# Shaping a minibinder against an HxlR-family regulator

The binder covered a surface where helices met a pair of strands and their connecting loop, mixing hydrophobic side chains with charged and polar ones. This surface belonged to an HxlR-family transcriptional regulator from Halobacteriales.

Target sequence: MSSDAQTATSVPEQTMANPPRFFEPGEAFDTIQEITGRKWHLRIVYHLLEAGPMGFSALKRVLDGVSSKMLSESLSALEAQRIVAREIVSDQPVRVEYSLTDRGSALEPAIAALLQWDAEFDRVEDD

Starting binder, two helices in 63 residues: SEEIREALEQALRYIKRSARELYAAREEEEEEGSEEARRRRQAASDRLTDLFYYAVFLLEELQ

A model of the two together, with the target as the first chain:
């Protein structure tokens, strides 16, 4: 049995004594997979966090090895998830830029934690 | 939708203008030969390319 008072106001331990109110964990993992499970998605978010808004050509240059097709598909997927916004900026000269939404920017702590984890532990050996 | 169609028409006008800007930047680079002129030409090329991909996005939204 759980108490809403513990979930709503206290600083509960990270336990499941108070079940999540929002969704099944499986649905959360599906969403997370949509964002993190493709090679370029987190890399795009990382560069937009670091450099701010960028055009397609600039993104392609920093994402070594990405094809235009994969970049276009990745940007469309991130836009569908409301992580990235696409817009015309300035009319002299006219540019197209991709930027992080508030939802996209909120990924920063998660990306930082994953990068820190990678830096703290040896990678699995390959050739 | 009509909003996407109007955005596509505007994007095509931007592409036409951007192409003329790129042509002019190429001539400037040939005349000046400076690193600054080269950067301006590259930026103009990027803007045109980026507008093409935006127009492709809009075309796909009309489907």
């Amino acid at each position: 049995m759980s108490s809403d008072a513990q979930t709503a106001t206290s600083v509960p331990e990270q336990t499941m004594a108070n079940p999540p109110r929002f969704f099944e964990p499986g649905e959360a993992f599906d969403t997370i997979q949509e964002i993190t499970g493709r090679k370029w998605h987190l890399r795009i978010v990382y560069h937009l966090l670091e450099a701010g808004p960028m055009g397609f050509s600039a993104l392609k240059r920093v994402l070594d090895g990405v094809s235009s097709k994969m970049l276009s598909e990745s940007l469309s997927a991130l836009e569908a998830q409301r992580i990235v916004a696409r817009e015309i900026v300035s009319d002299q000269p006219v540019r197209v830029e991709y930027s992080l939404t508030d939802r996209g920017s909120a990924l920063e702590p998660a990306i930082a934690a994953l990068l820190q984890w990678d830096a703290e532990f040896d990678r699995v050996e390959d050739d | 939708s009509e909003e996407i169609r109007e955005a596509l028409e505007q994007a095509l006008r931007y592409i036409k203008r951007s192409a003329r800007e790129l042509y002019a930047a190429r001539e400037e680079e040939e005349e000046e030969g400076s690193e600054e002129a080269r950067r301006r030409r590259q930026a103009a090329s990027d803007r045109l390319t980026d507008l093409f991909y935006y127009a492709v996005f809009l075309l796909e939204e009309l489907q």

Every structure and every verdict on binding came from computation, not measurement. Each design was made from the best design so far, and its changes were carried forward only if it scored above that design.

## Arg17Ile and Asp50Ile

Arg17, in the binder's first helix, grazed target Asp91 and Val94. Asp50, in the second, lay against target Gly55 and Phe56, hydrogen bonding to the backbone of Phe56 and Ser57 and to the Ser57 side chain. With isoleucine at both positions, the design scored far below the start. No reliable pose emerged, plausibly because isoleucine could not replace the aspartate's hydrogen bonds.

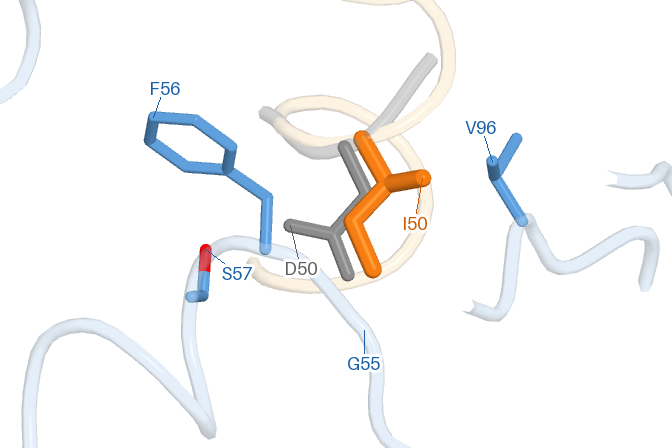
Asp50Ile is overlaid on the earlier pose near target Gly55, Phe56 and Ser57, with the old side chain gray, the new one orange and target residues blue. Each close-up shows one of several predicted models, with close polar atoms joined by dashes; the discussion ignores those that don't recur across predictions.

## Asp46Leu, Asp50Glu and Tyr54Leu

Along the second helix, Asp46 touched target Ser57 and formed a salt bridge with Arg61, Asp50 bonded to target Phe56 and Ser57, and Tyr54 covered target Arg86, Ile88 and Val96. This design fell far below the start and could not be placed confidently. Glutamate's extra length or the contacts surrendered by either leucine could have been responsible.

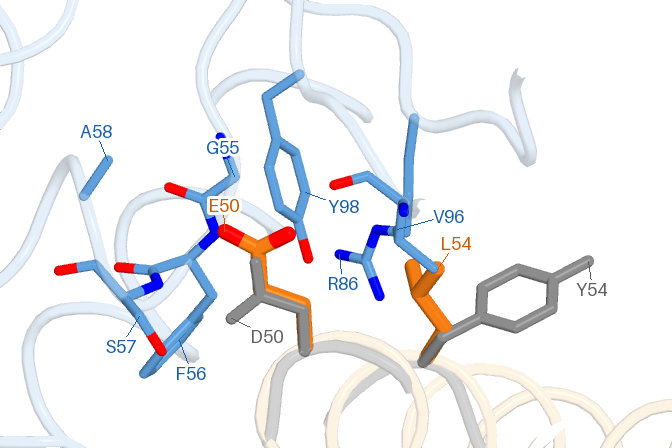
Asp50Glu and Tyr54Leu are overlaid on the earlier pose near target Phe56, Ser57, Arg86 and Val96.

## Glu30Arg and Phe57Pro

Binder Glu30 had no steady target contact, while Phe57, late in the second helix, rested on target Glu79 and Arg86. The pair scored above the start and was kept.

Arg30 stayed clear of the target, and Pro57 only brushed target Ser76 and Arg86. Binder Leu51 gained contact with target Val94, although hydrogen bonds to target Phe56 and Ser68 disappeared. Proline may have adjusted the helix end, but the contacts did not clearly explain the gain.

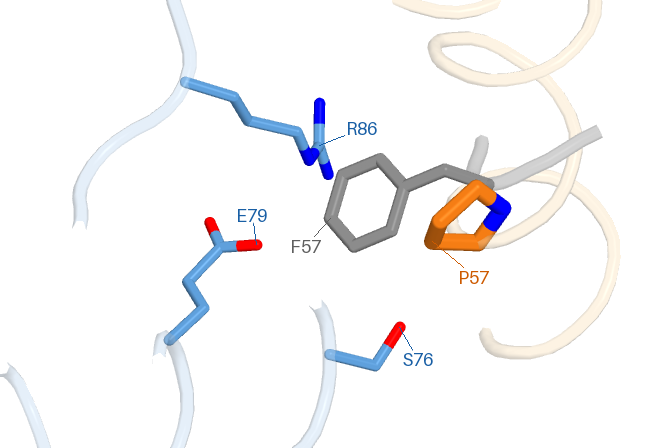
Phe57Pro is shown beside target Ser76, Glu79 and Arg86.

## Tyr14Ala and Pro57Tyr

Tyr14, in the first helix, lay on target Ile88 and Val94 and hydrogen bonded to Asp91; binder Pro57 skimmed target Ser76 and Arg86. The result scored far below the best design so far. Tyr57 reached target Arg86, but Ala14 kept only a faint contact with target Val94, and binder Arg17 lost its bond to the target's Asp91 backbone. Alanine was probably too small to cover the hydrophobic patch.

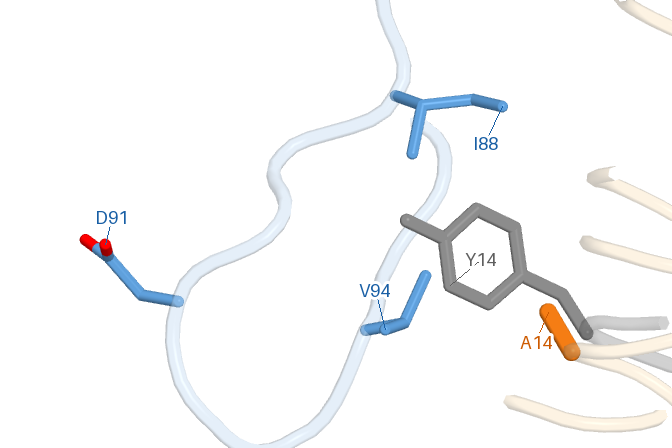
Tyr14Ala is shown with target Ile88, Asp91 and Val94.

## Glu21Asp, Leu51Lys and Tyr54Arg

Binder Glu21 just reached target Pro93, Leu51 sat on target Val94 and Val96, and Tyr54 spanned target Arg86, Ile88 and Val96. These changes put the design far below the best so far, with no dependable pose. Placing two positive charges on largely hydrophobic strands, near a target arginine, was the likely cost.

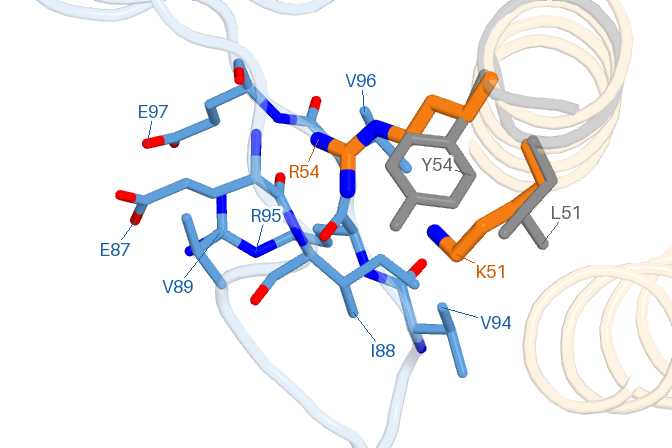
Tyr54Arg and Leu51Lys are overlaid on the earlier pose near target Ile88, Val94 and Val96.

## Asp46Asn, Arg47Ile and Tyr53Ile

In the second helix, Asp46 paired with target Arg61, Arg47 leaned on target Pro93 and Arg95, and Tyr53 met target Phe56, Ser68 and Ser72. The design scored far below the best so far. Its placement was uncertain, but asparagine lacked the charge for a salt bridge and isoleucine lacked tyrosine's reach, and either may have mattered.

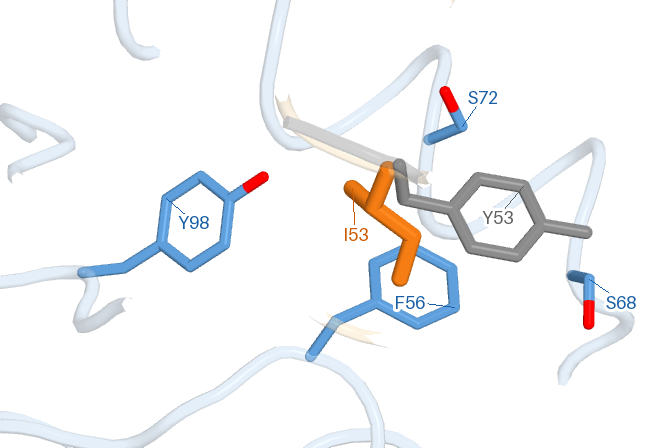
Tyr53Ile is overlaid on the earlier pose near target Phe56, Ser68, Ser72 and Tyr98.

## Gln10Arg, Tyr14Leu and Arg26Glu

In the first helix, Gln10 and Arg26 had no lasting target contacts, whereas Tyr14 touched target Ile88 and Val94 and bonded to Asp91. Scoring above the best design so far, this one took its place.

Arg10 lay along target Ile88 and formed a salt bridge with Asp91. Leu14 gave up the hydrogen bond but fitted against target Ile88, Asp91 and Val94, while Glu26 made no contact. The two interface residues probably divided the work, arginine answering the charge and leucine covering the hydrophobic surface. Binder Arg47 also shifted from target Pro93 to Val94.

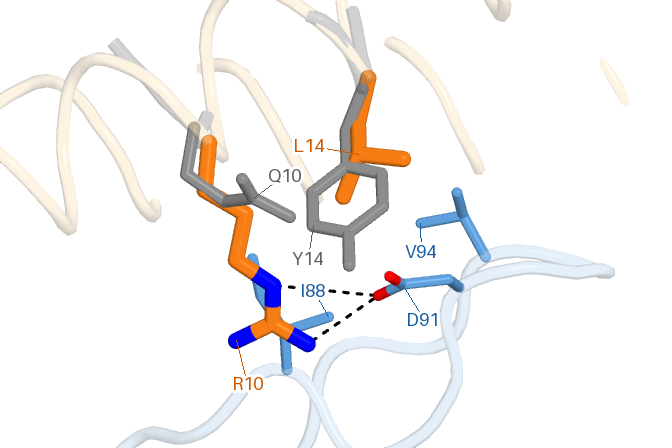
Tyr14Leu and Gln10Arg are shown with target Ile88, Asp91 and Val94.

## Arg17Leu, Tyr53Glu and Pro57Phe

Binder Arg17 hydrogen bonded to target Gln92 and the Asp91 backbone. Tyr53 contacted target Phe56, Ser68 and Ser72, and its backbone bonded to target Arg86, which Pro57 also touched. Together the changes scored far below the best design so far. Leu17 left the interface, Glu53 retained only target Phe56, and Phe57 still met target Arg86. Lost hydrogen bonds and reduced aromatic packing at position 53 were plausible causes.

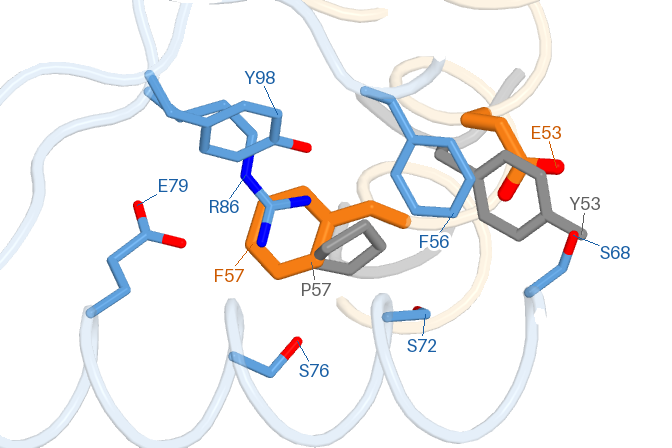
Tyr53Glu and Pro57Phe are shown with target Phe56, Ser68, Ser72 and Arg86.

## Glu26Arg and Ser34Thr

Neither Glu26 nor Ser34, in the binder's loop, contacted the target steadily. The design scored about level with the best so far and was not kept. Both replacements also stayed outside the interface, suggesting that position 26 had contributed little to the earlier gain.

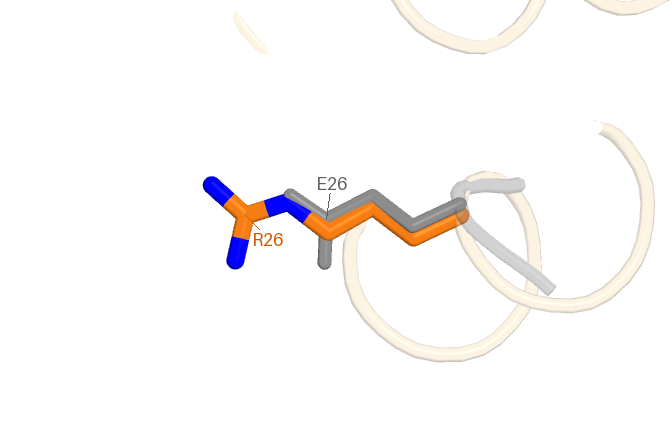
Glu26Arg is shown with no target residue close enough to draw.

## Arg10Glu, Leu14Tyr and Pro57Phe

Binder Arg10 and Leu14 shared target Ile88 and Asp91, Leu14 also reached target Val94, and Pro57 rested on target Arg86. This combination scored below the best design so far. Tyr14 and Phe57 preserved much of the packing, but Glu10 lost contact. The target's Asp91 probably repelled the new negative charge.

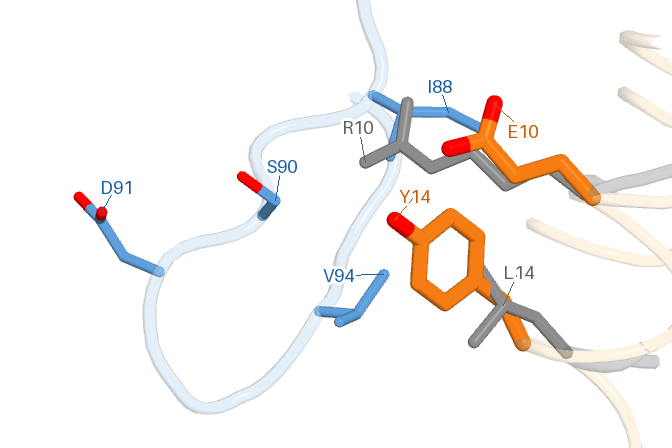
Leu14Tyr and Arg10Glu are shown with target Ile88, Ser90, Asp91 and Val94.

## Ala7Lys and Leu58Tyr

Ala7, in the first helix, and Leu58, in the second, both lacked steady target partners. The design scored above the best so far, and both changes were carried forward. Lys7 found no partner, but Tyr58 lay against target Arg86 and hydrogen bonded to it. A ring bearing a hydroxyl suited arginine's flat, polar tip, making Tyr58 the likelier contributor, although it was never tried alone.

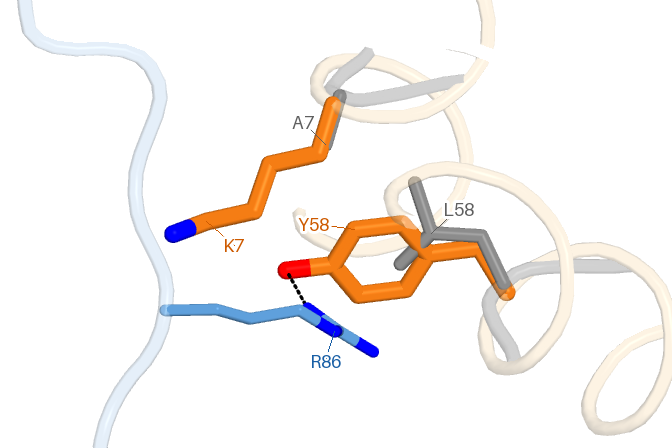
Leu58Tyr and Ala7Lys are shown with target Arg86.

## Arg10Lys and Asp46Leu

Binder Arg10 and Asp46 formed salt bridges with target Asp91 and Arg61, respectively, and touched target Ile88 and Ser57. Their replacement scored below the best design so far. Lys10 kept its bridge but lost target Ile88, while Leu46 only grazed target Ser57 and Arg61. Binder Asp50 and Leu51 also slipped off target Val96, so the broken bridge and looser packing may both have counted.

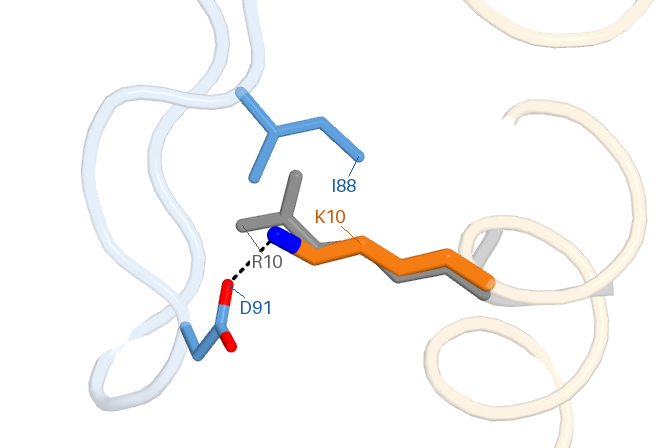
Arg10Lys is shown beside target Ile88 and Asp91.

## Arg10Glu and Arg47Met

Binder Arg10 engaged target Ile88 and Asp91, and Arg47 lay on target Val94. The new design came in below the best so far. Met47 preserved its contact, but Glu10 disengaged and binder Leu14 lost target Asp91 and Val94. This pattern pointed toward the charge reversal as the main cost.

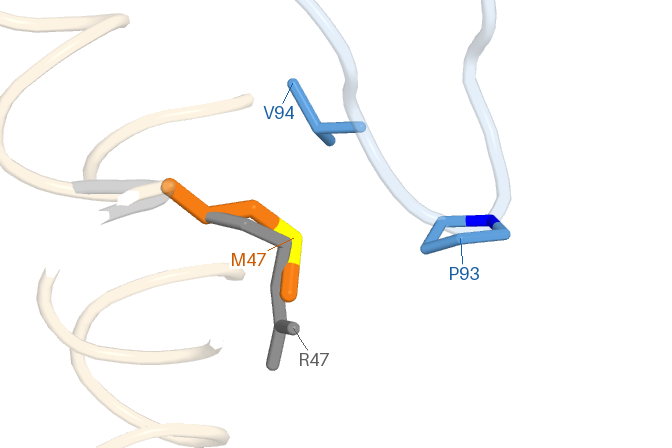
Arg47Met is shown beside target Pro93 and Val94.

## Leu14Ala and Glu21Gln

Binder Leu14 nestled among target Ile88, Asp91 and Val94, while Glu21 lightly touched target Gln92. The pair scored far below the best design so far. Ala14 reached only target Val94, and Gln21 had no steady contact. As with the earlier alanine, the result suggested that position 14 needed bulk.

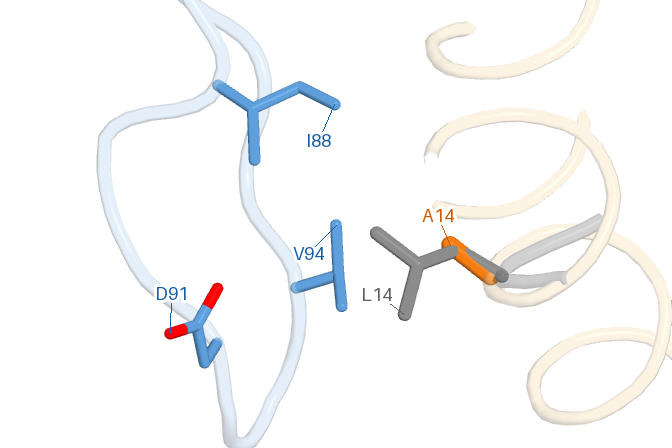
Leu14Ala is shown with target Ile88, Asp91 and Val94.

## Asp46Pro, Arg47His and Asp50Ser

Binder Asp46 paired with target Arg61, Arg47 met target Val94, and Asp50 bonded to target Ser57 while touching Gly55, Phe56 and Val96. The design landed far below the best so far, without a trustworthy pose. A mid-helix proline may have distorted the binding face, and removing both carboxylates probably compounded the damage.

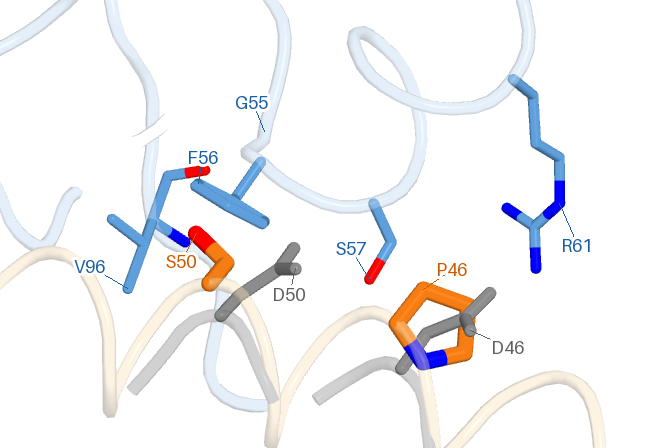
Asp50Ser and Asp46Pro are overlaid on the earlier pose near target Phe56, Ser57 and Arg61.

## Arg10Glu and Pro57Phe

Binder Arg10 held target Ile88 and Asp91, and Pro57 abutted target Arg86. Changing both scored far below the best design so far. Glu10 again lost contact, while Phe57 spread across target Ser76, Glu79 and Arg86. That wider contact apparently could not offset the lost salt bridge, and the contacts did not explain why this drop exceeded those of the other Glu10 designs.

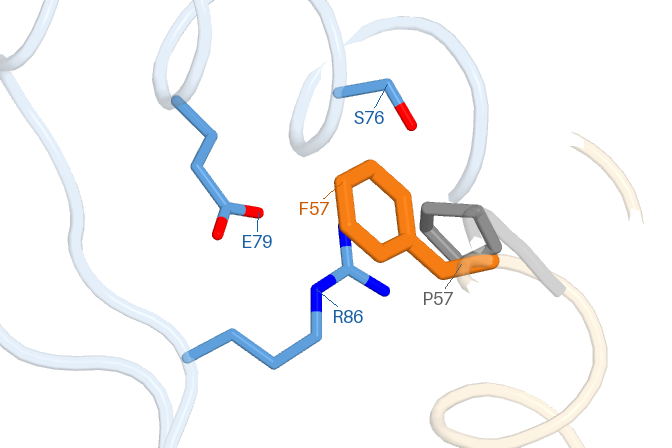
Pro57Phe is shown beside target Ser76, Glu79 and Arg86.

## The resulting binder and what the target favored

The best design overall combined Ala7Lys, Gln10Arg, Tyr14Leu, Arg26Glu, Glu30Arg, Phe57Pro and Leu58Tyr. In predicted binding it scored far above the start, and its interface was modelled with confidence.

Final sequence: SEEIREKLERALRLIKRSARELYAAEEEEREEGSEEARRRRQAASDRLTDLFYYAVPYLEELQ

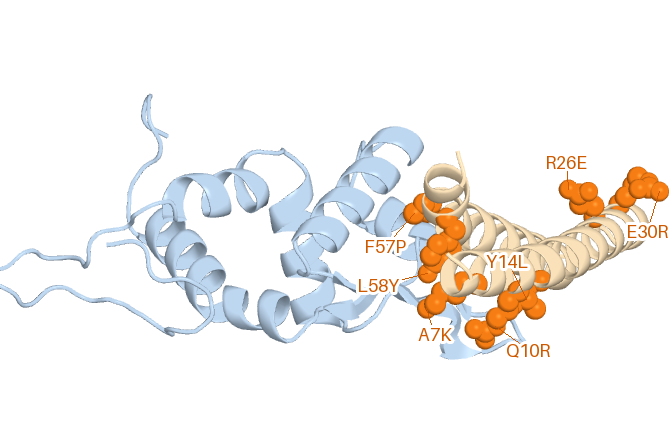
The final complex is shown with the target pale blue, the binder pale orange and side chains that differ from the start as orange spheres.

On the binder's first helix, the predictions favored arginine at 10 to pair with target Asp91, leucine at 14 to cover target Ile88 and Val94, and arginine at 17 to hydrogen bond with the adjoining loop.

On the second helix, they favored aspartates at 46 and 50, facing target Arg61 and Ser57. Binder Arg47, Leu51 and Tyr54 supplied packing over the target's strands and loop, and Tyr53 set a ring against target Phe56. Proline at 57 and tyrosine at 58 met target Arg86.

The predictions disfavored designs with a negative charge at binder position 10, alanine at 14, positive charges at 51 and 54, loss of the ring at 53, an aromatic residue restored at 57, or replacement of either aspartate. Because changes always came in groups, each preference for a single position remained an inference.